# Fitting a minibinder to adenylyl-sulfate kinase

The surface this binder covers on bacterial adenylyl-sulfate kinase combines an exposed β-strand with a hydrophobic patch on the neighbouring helices, bordered by arginines. The binder is a 63-residue miniprotein that presents a small β-sheet and a helix to it.

Target sequence: MVLWITGLSASGKTTVGRAFLEITKDSAAQKVFLDGDALREMFGGDLGYDENSRIKHIQRVQRLAKFLTDQGIDVVVAALYSNQEILAENRKLFDKYFEVYLKADIEFLKLRENKSLYTKAQSNEIKDVVGVDINWQEPKNPDLIIDTNVLRKPVALAFEIYNALKLKLAIQ

Starting binder: MDKKKLVLEAEDNNYLLIEQDKDGDLYLSASRDPSAAARKNAKLIKKGSDQFKELIEILAELI

This is the structural model for those sequences.
Amino acid sequence: MVLWITGLSASGKTTVGRAFLEITKDSAAQKVFLDGDALREMFGGDLGYDENSRIKHIQRVQRLAKFLTDQGIDVVVAALYSNQEILAENRKLFDKYFEVYLKADIEFLKLRENKSLYTKAQSNEIKDVVGVDINWQEPKNPDLIIDTNVLRKPVALAFEIYNALKLKLAIQ
Amino acid sequence: MDKKKLVLEAEDNNYLLIEQDKDGDLYLSASRDPSAAARKNAKLIKKGSDQFKELIEILAELI
């Protein structure tokens, strides 16, 4: 099973992914959390943040997640993504797949960000920021959309994801 | 007993553990404890299998 959590930077992907691992810690299946930023460090930090480097990064995540799920290890992914075609490949790659979109407006994300990412991109201090100088392509058909403009406890969001995921995978 | 163990931190308190036995087979597990023995509930990846080759190629991108 793959749970893929996507959204713009500062939308809460990592926090929600951690909460999901915590509420499911007693399940029989082994789980691993693949966080986009942590994986860049694991692969040696060799990729930039331009669109081509972001595509290659997602392909690495997909390859690792596919290998793990083929071994019966469940995978939670938290990754920002700007290319709908690569995101759409997930439904071909993974047998049991659930996609969550953490939707938030950039103006709200600016108020929440820890790294001044959006502020610096809008002032041209940095480049290659999705939603500013790289076009954001929203997921076309996510299984669940969560509005993170409204602050809710991460554990509450994780239970919402868990309940929706269980309902969908029980139908499949 | 000569054990080779690789610990990959995928996120805070979330690790991939890979142990190799004397025959060259790999034991793969996920754990919240980096010191855990990989063998309980581990997935056996036989030396020379297609899964072994794929894992090695994935790990080679860590260089």

Structures and outcomes here are computed rather than measured, with each verdict on binding drawn from the interface of a predicted complex. Every round mutates the baseline, the best design so far, and is compared with it.

## The helix and the outer strands

Round 1 pairs Lys43His, on the binder's fourth strand, with Gln51Thr, on its helix. In a word, the prediction is worse. Lys43 rests against the target's Gln71, while Gln51 only grazes the target's Phe67 and Gln71. The variant cannot be placed reliably, so neither mutation can be singled out, and both are dropped.

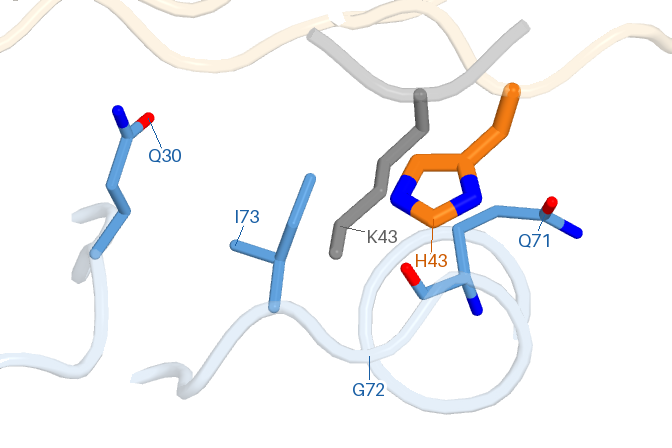
Lys43His near the target's Gln30, Gln71, Gly72 and Ile73, with the old side chain in gray, the new one in orange and target residues in blue. These views use one predicted model apiece and draw its polar contacts as dashes; the discussion ignores those that don't recur across predictions.

In round 2, the binder with Lys3Glu and Leu62Phe is predicted to engage the target about as strongly as the baseline. Position 3, in a loop, makes no lasting contact with either charge. On the helix, Phe62 meets the target's Met42 and Phe43 just as leucine does, so the ring seems to fit without adding much. The baseline stays.

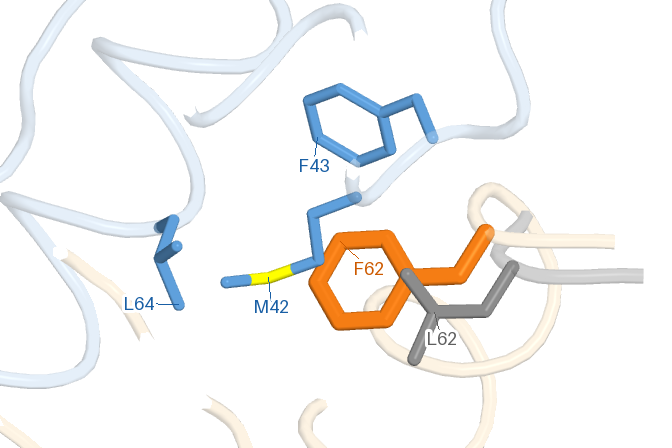
Leu62Phe beside the target's Met42, Phe43 and Leu64.

As for round 3, Asp12Asn with Ile58Phe is expected to bind more loosely. The binder's Asp12, in a loop, forms a salt bridge with the target's Arg18, and its helix residue Ile58 nestles against Arg63, Leu64 and Phe67. Losing the charge could hurt, as could crowding in a ring, but the variant's pose is too uncertain to say. Neither is kept.

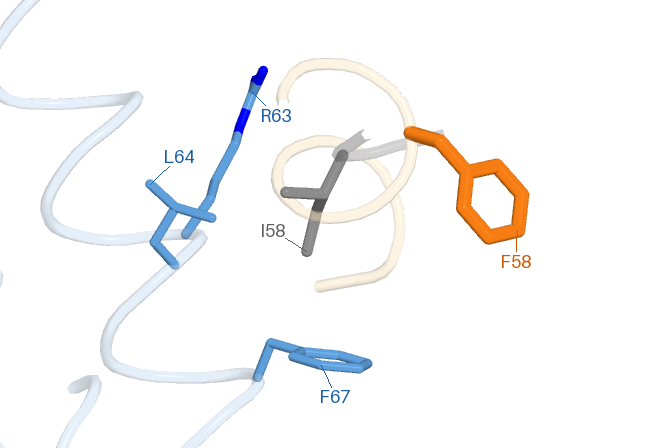
Ile58Phe with the target's Arg63, Leu64 and Phe67.

Against the baseline, round 4's Ile45Leu roughly ties on predicted affinity. Ile45, on the fourth strand, leans on the target's Phe67, and leucine offers the same amount of hydrocarbon in another shape. The variant's placement is doubtful, though, so we can't tell whether that contact survives. Isoleucine stays.

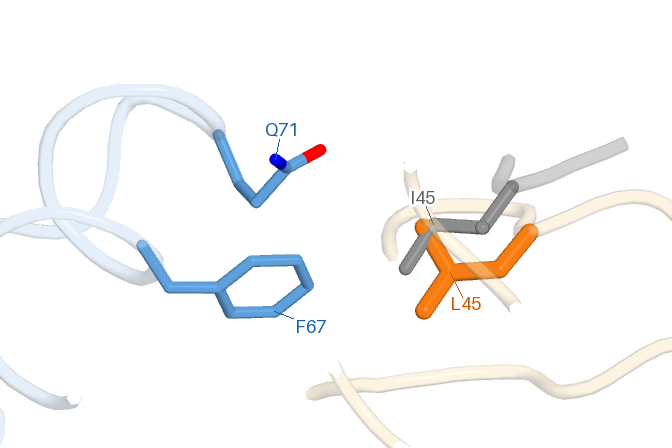
Ile45Leu next to the target's Phe67 and Gln71.

Round 5 brings Ser29Ala, on the third strand, and the computed verdict is neutral. Either residue just brushes the target's Gln30, suggesting that the hydroxyl does little here. Elsewhere, the binder's Lys43 picks up the target's Ile73, and its Asn14 loses a hydrogen bond to the backbone of Lys31. The baseline is unchanged.

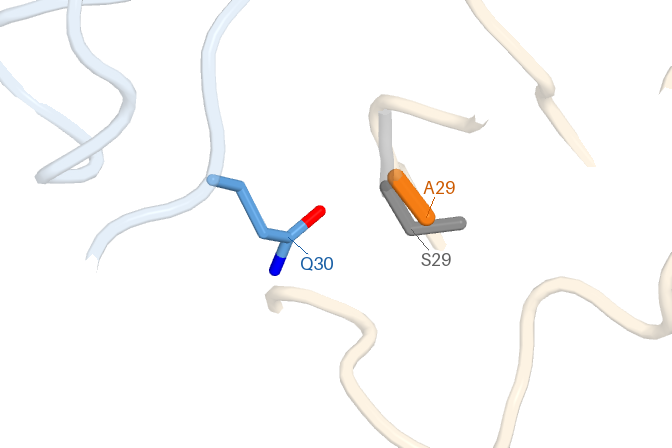
Ser29Ala beside the target's Gln30.

## Along the target's exposed strand

In round 6, the Asn14Ser variant is predicted to hold the target more strongly than the baseline does. Asn14, on the binder's second strand, hydrogen-bonds to the backbone of the target's Lys31 and Phe33 and presses against Val32 and Phe33. Serine keeps only the hydrogen bond to Phe33. A shorter contact list doesn't explain a gain, but a smaller polar residue may sit more easily this close to the target's backbone. This becomes the baseline.

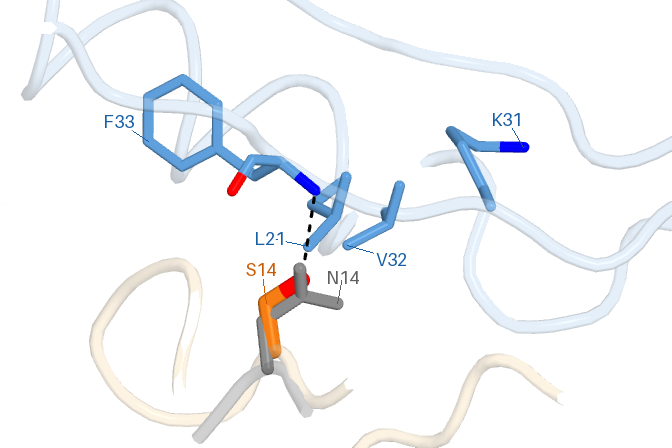
Asn14Ser with the target's Leu21, Lys31, Val32 and Phe33.

Round 7 combines Ser14Asp and Leu16Phe, both on the second strand, and the modelled binding is far looser. In the baseline, Ser14 bonds to the target's Phe33 backbone and Leu16 fits against Val32 and Leu68. Added charge and added bulk could each disturb that arrangement, and no dependable pose emerges to separate them. Both are discarded.

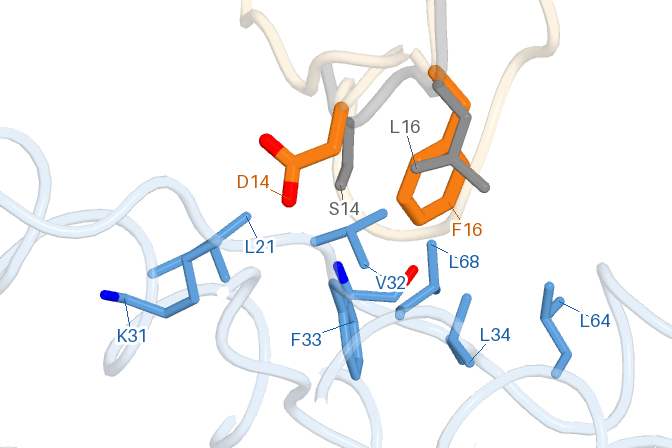
Leu16Phe and Ser14Asp laid onto the earlier design's pose, near the target's Val32, Phe33, Leu64 and Leu68.

Round 8's Ser14Leu loses heavily to the baseline on predicted affinity. Leucine is larger than serine and has no side-chain group that could hydrogen-bond to the target's Phe33 backbone. Either difference may be responsible, since the variant's position on the target is unresolved. Serine stays.

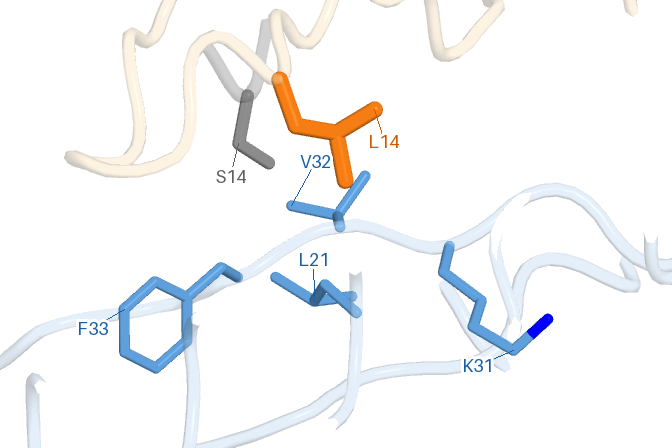
Ser14Leu with the target's Leu21, Lys31, Val32 and Phe33.

Round 9 makes Glu11Ala, on the first strand, together with Gln51Glu on the helix. The prediction, in short, is far better. Glu11 forms a salt bridge with the target's Arg18 and touches Phe33, but it also puts a negative charge beside the target's Asp35. Alanine keeps just the Phe33 contact. The binder's neighbouring Ala10 now meets Leu34 and makes a backbone-to-backbone hydrogen bond with Asp35, and Ser14 settles against Phe33, although Leu28 loses touch with Phe67.

Position 51 still only skims the target's Phe67 and Gln71. The likely reading is that removing a long, repelled side chain lets the backbones approach, but the mutations arrive together and neither can claim the credit. Both enter the baseline.

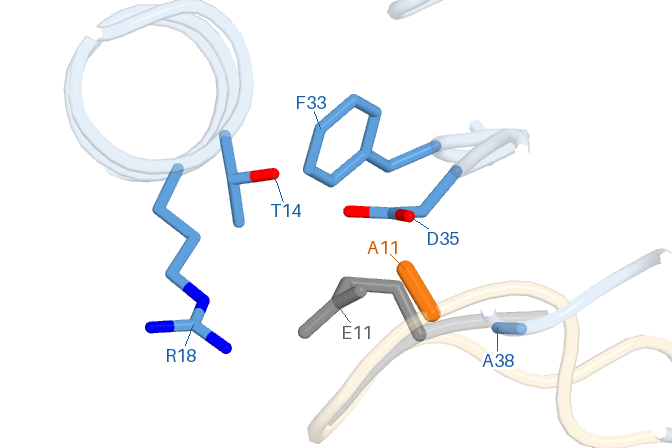
Glu11Ala with the target's Thr14, Arg18, Phe33, Asp35 and Ala38.

In round 10, the Ala11Tyr variant is expected to engage the target less strongly. Tyrosine reaches beyond the target's Phe33 to Thr14, Arg18, Asp35 and Ala38, and the binder's Leu28 gains Gln71. However, Ala10 loses both Leu34 and its backbone bond to Asp35, and the binder's Leu8 comes off Met42. The ring appears to prop the first strand away from the target, so alanine stays.

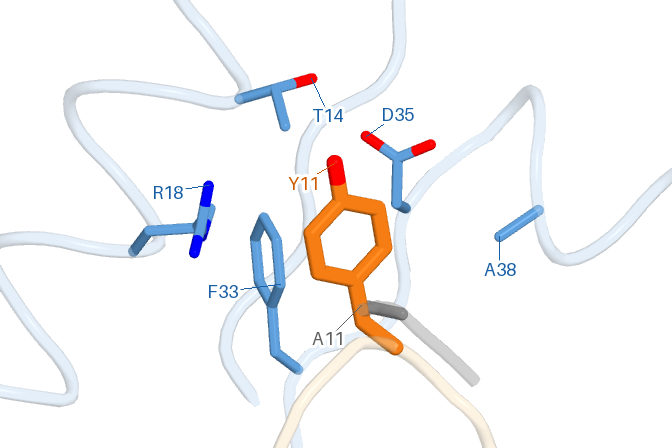
Ala11Tyr among the target's Thr14, Arg18, Phe33, Asp35 and Ala38.

## Around the hydrophobic patch

With Glu61Asp on the helix, round 11 is predicted to bind much like the baseline. Glu61 touches the target's Phe43 and forms salt bridges with Arg60 and Arg63. The shorter aspartate keeps Phe43 but loses the bridges. They seem to be worth little, perhaps because water competes well for charges at the rim. Glutamate is retained.

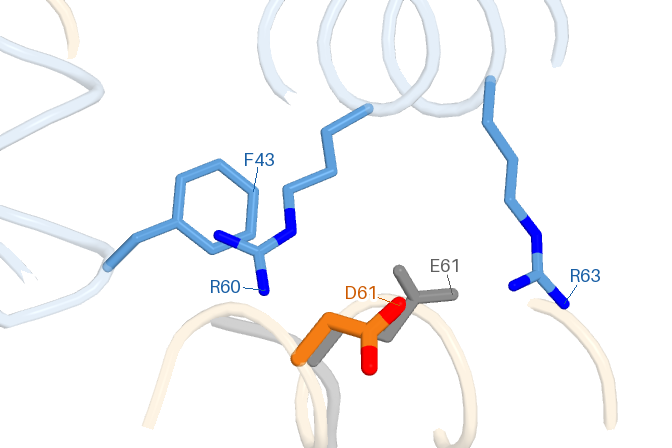
Glu61Asp beside the target's Phe43, Arg60 and Arg63.

Set against the baseline, round 12's Lys43Ser loses badly on computed affinity. From the fourth strand, lysine lies along the target's Gln71 and Ile73. Serine trades those contacts for a hydrogen bond to the Gln71 backbone, while the binder's Leu28 gains Phe67 and Gln71. Lysine's long hydrocarbon stem probably provides cover that these cannot replace, which would also fit the histidine variant in round 1. Lysine stays.

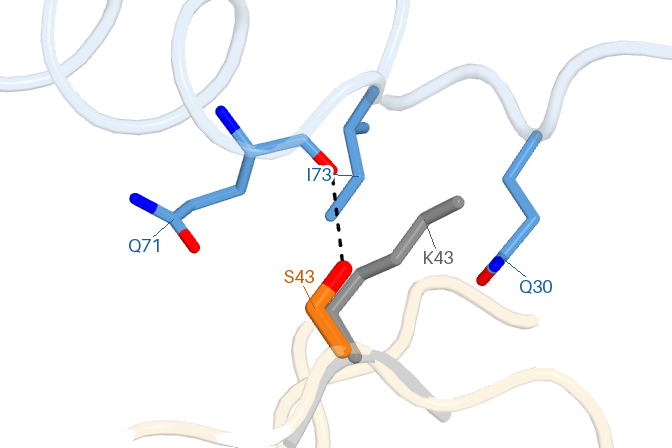
Lys43Ser near the target's Gln30, Gln71 and Ile73.

Round 13 tries Ser14Val with Leu16Tyr, and the predicted result sums up as much worse. Valine removes the hydroxyl beside the target's Phe33 backbone, and tyrosine puts a large ring where leucine meets Val32 and Leu68. With no trustworthy pose, the blame can't be divided. Neither is carried forward.

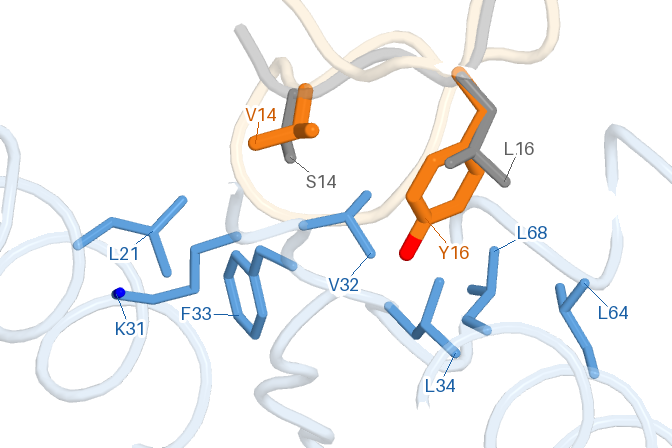
Leu16Tyr and Ser14Val laid onto the earlier design's pose, near the target's Val32, Phe33, Leu64 and Leu68.

In round 14, the Ile58Asn variant is modelled as gripping the target far more weakly. The binder's Ile58 covers the target's Arg63, Leu64 and Phe67, and the asparagine version finds no convincing placement. Burying an amide against a largely oily surface is probably costly. Together with round 3, this suggests that the site suits a medium-sized aliphatic residue, and isoleucine remains.

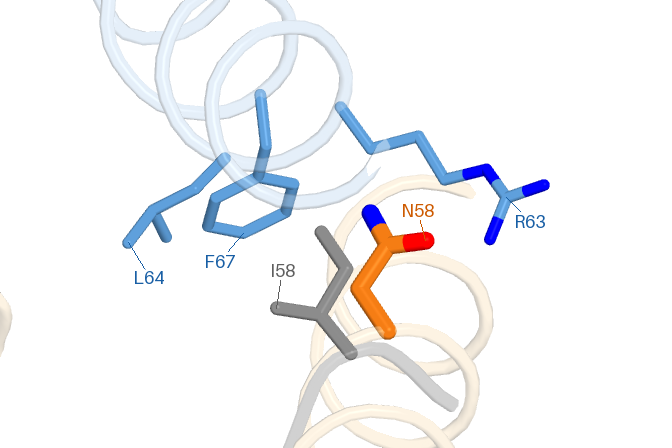
Ile58Asn with the target's Arg63, Leu64 and Phe67.

## The second strand and the binder's C-terminal end

Round 15 takes Ser14Asp alone, which is predicted to bind more loosely. Aspartate still touches the target's Phe33 and gains a salt bridge with Arg18, but loses serine's hydrogen bond to the Phe33 backbone. That looks like a poor trade, and serine stays. The larger drop in round 7 hints that Leu16Phe did harm of its own, although the baseline was different then.

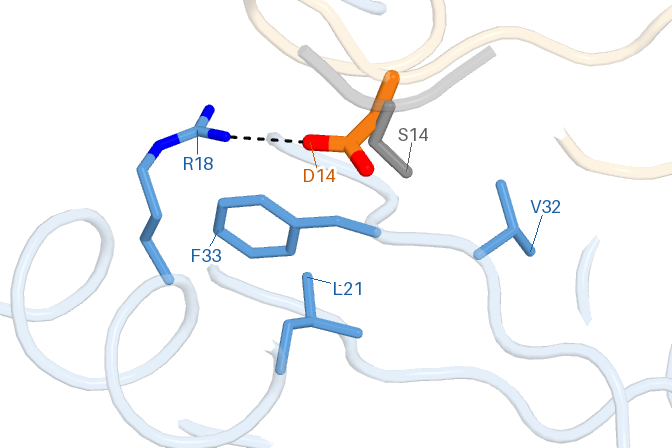
Ser14Asp with the target's Arg18, Leu21, Val32 and Phe33.

Against the baseline, round 16's Leu62Met wins on predicted affinity. Methionine keeps leucine's contacts with the target's Met42 and Phe43, and the binder's Ile58 now reaches Phe43 too. A flexible, unbranched chain may let the helix settle in a way that leucine and phenylalanine do not. This is the new baseline.

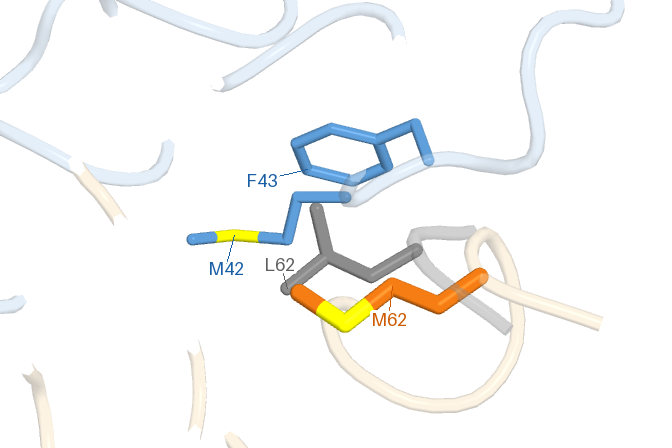
Leu62Met against the target's Met42 and Phe43.

Round 17 makes Ile63Gln at the binder's tip, and the computed effect is neutral. Neither side chain keeps up any contact with the target, which probably explains the indifference. The baseline stands.

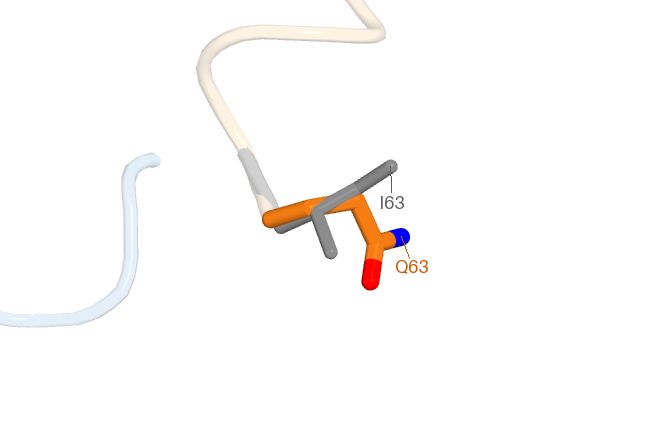
Ile63Gln, with no target residue close enough to be drawn.

## The whole interface

The best design overall comes from round 16 and carries Glu11Ala, Asn14Ser, Gln51Glu and Leu62Met. It is predicted to bind far better than the starting design, and its interface is modelled with confidence.

Final binder: MDKKKLVLEAADNSYLLIEQDKDGDLYLSASRDPSAAARKNAKLIKKGSDEFKELIEILAEMI

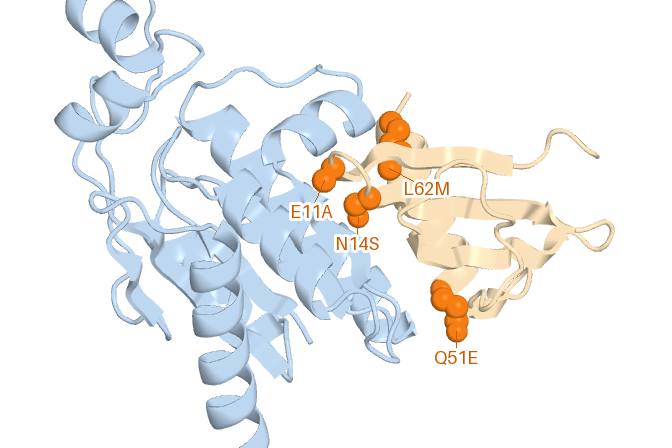
The final complex, with the target in pale blue, the binder in pale orange and side chains that differ from the start as orange spheres.

Along the target's strand, the predictions favor small side chains and backbone hydrogen bonds. Alanine at binder position 11 appears to leave room for Ala10 to pair with the target's Asp35, and position 14 does best with a small, uncharged serine bonded to the Phe33 backbone.

Over the hydrophobic patch, they favor aliphatic cover from the binder: Ile58 on the target's Leu64 and Phe67, flexible Met62 on Met42 and Phe43, Leu16 on Val32 and Leu68, and the long stem of Lys43 across Gln71 and Ile73. The salt bridges from position 61 seem dispensable.

The predictions argue against a bulky residue at binder position 11, a hydrophobic or acidic one at 14, a short one at 43 and a polar one at 58. Rings at 16 and 58 are also suspect, though they appear only alongside other mutations. Above all, they discourage buying new side-chain contacts at the price of a hydrogen bond to the backbone of the target's strand.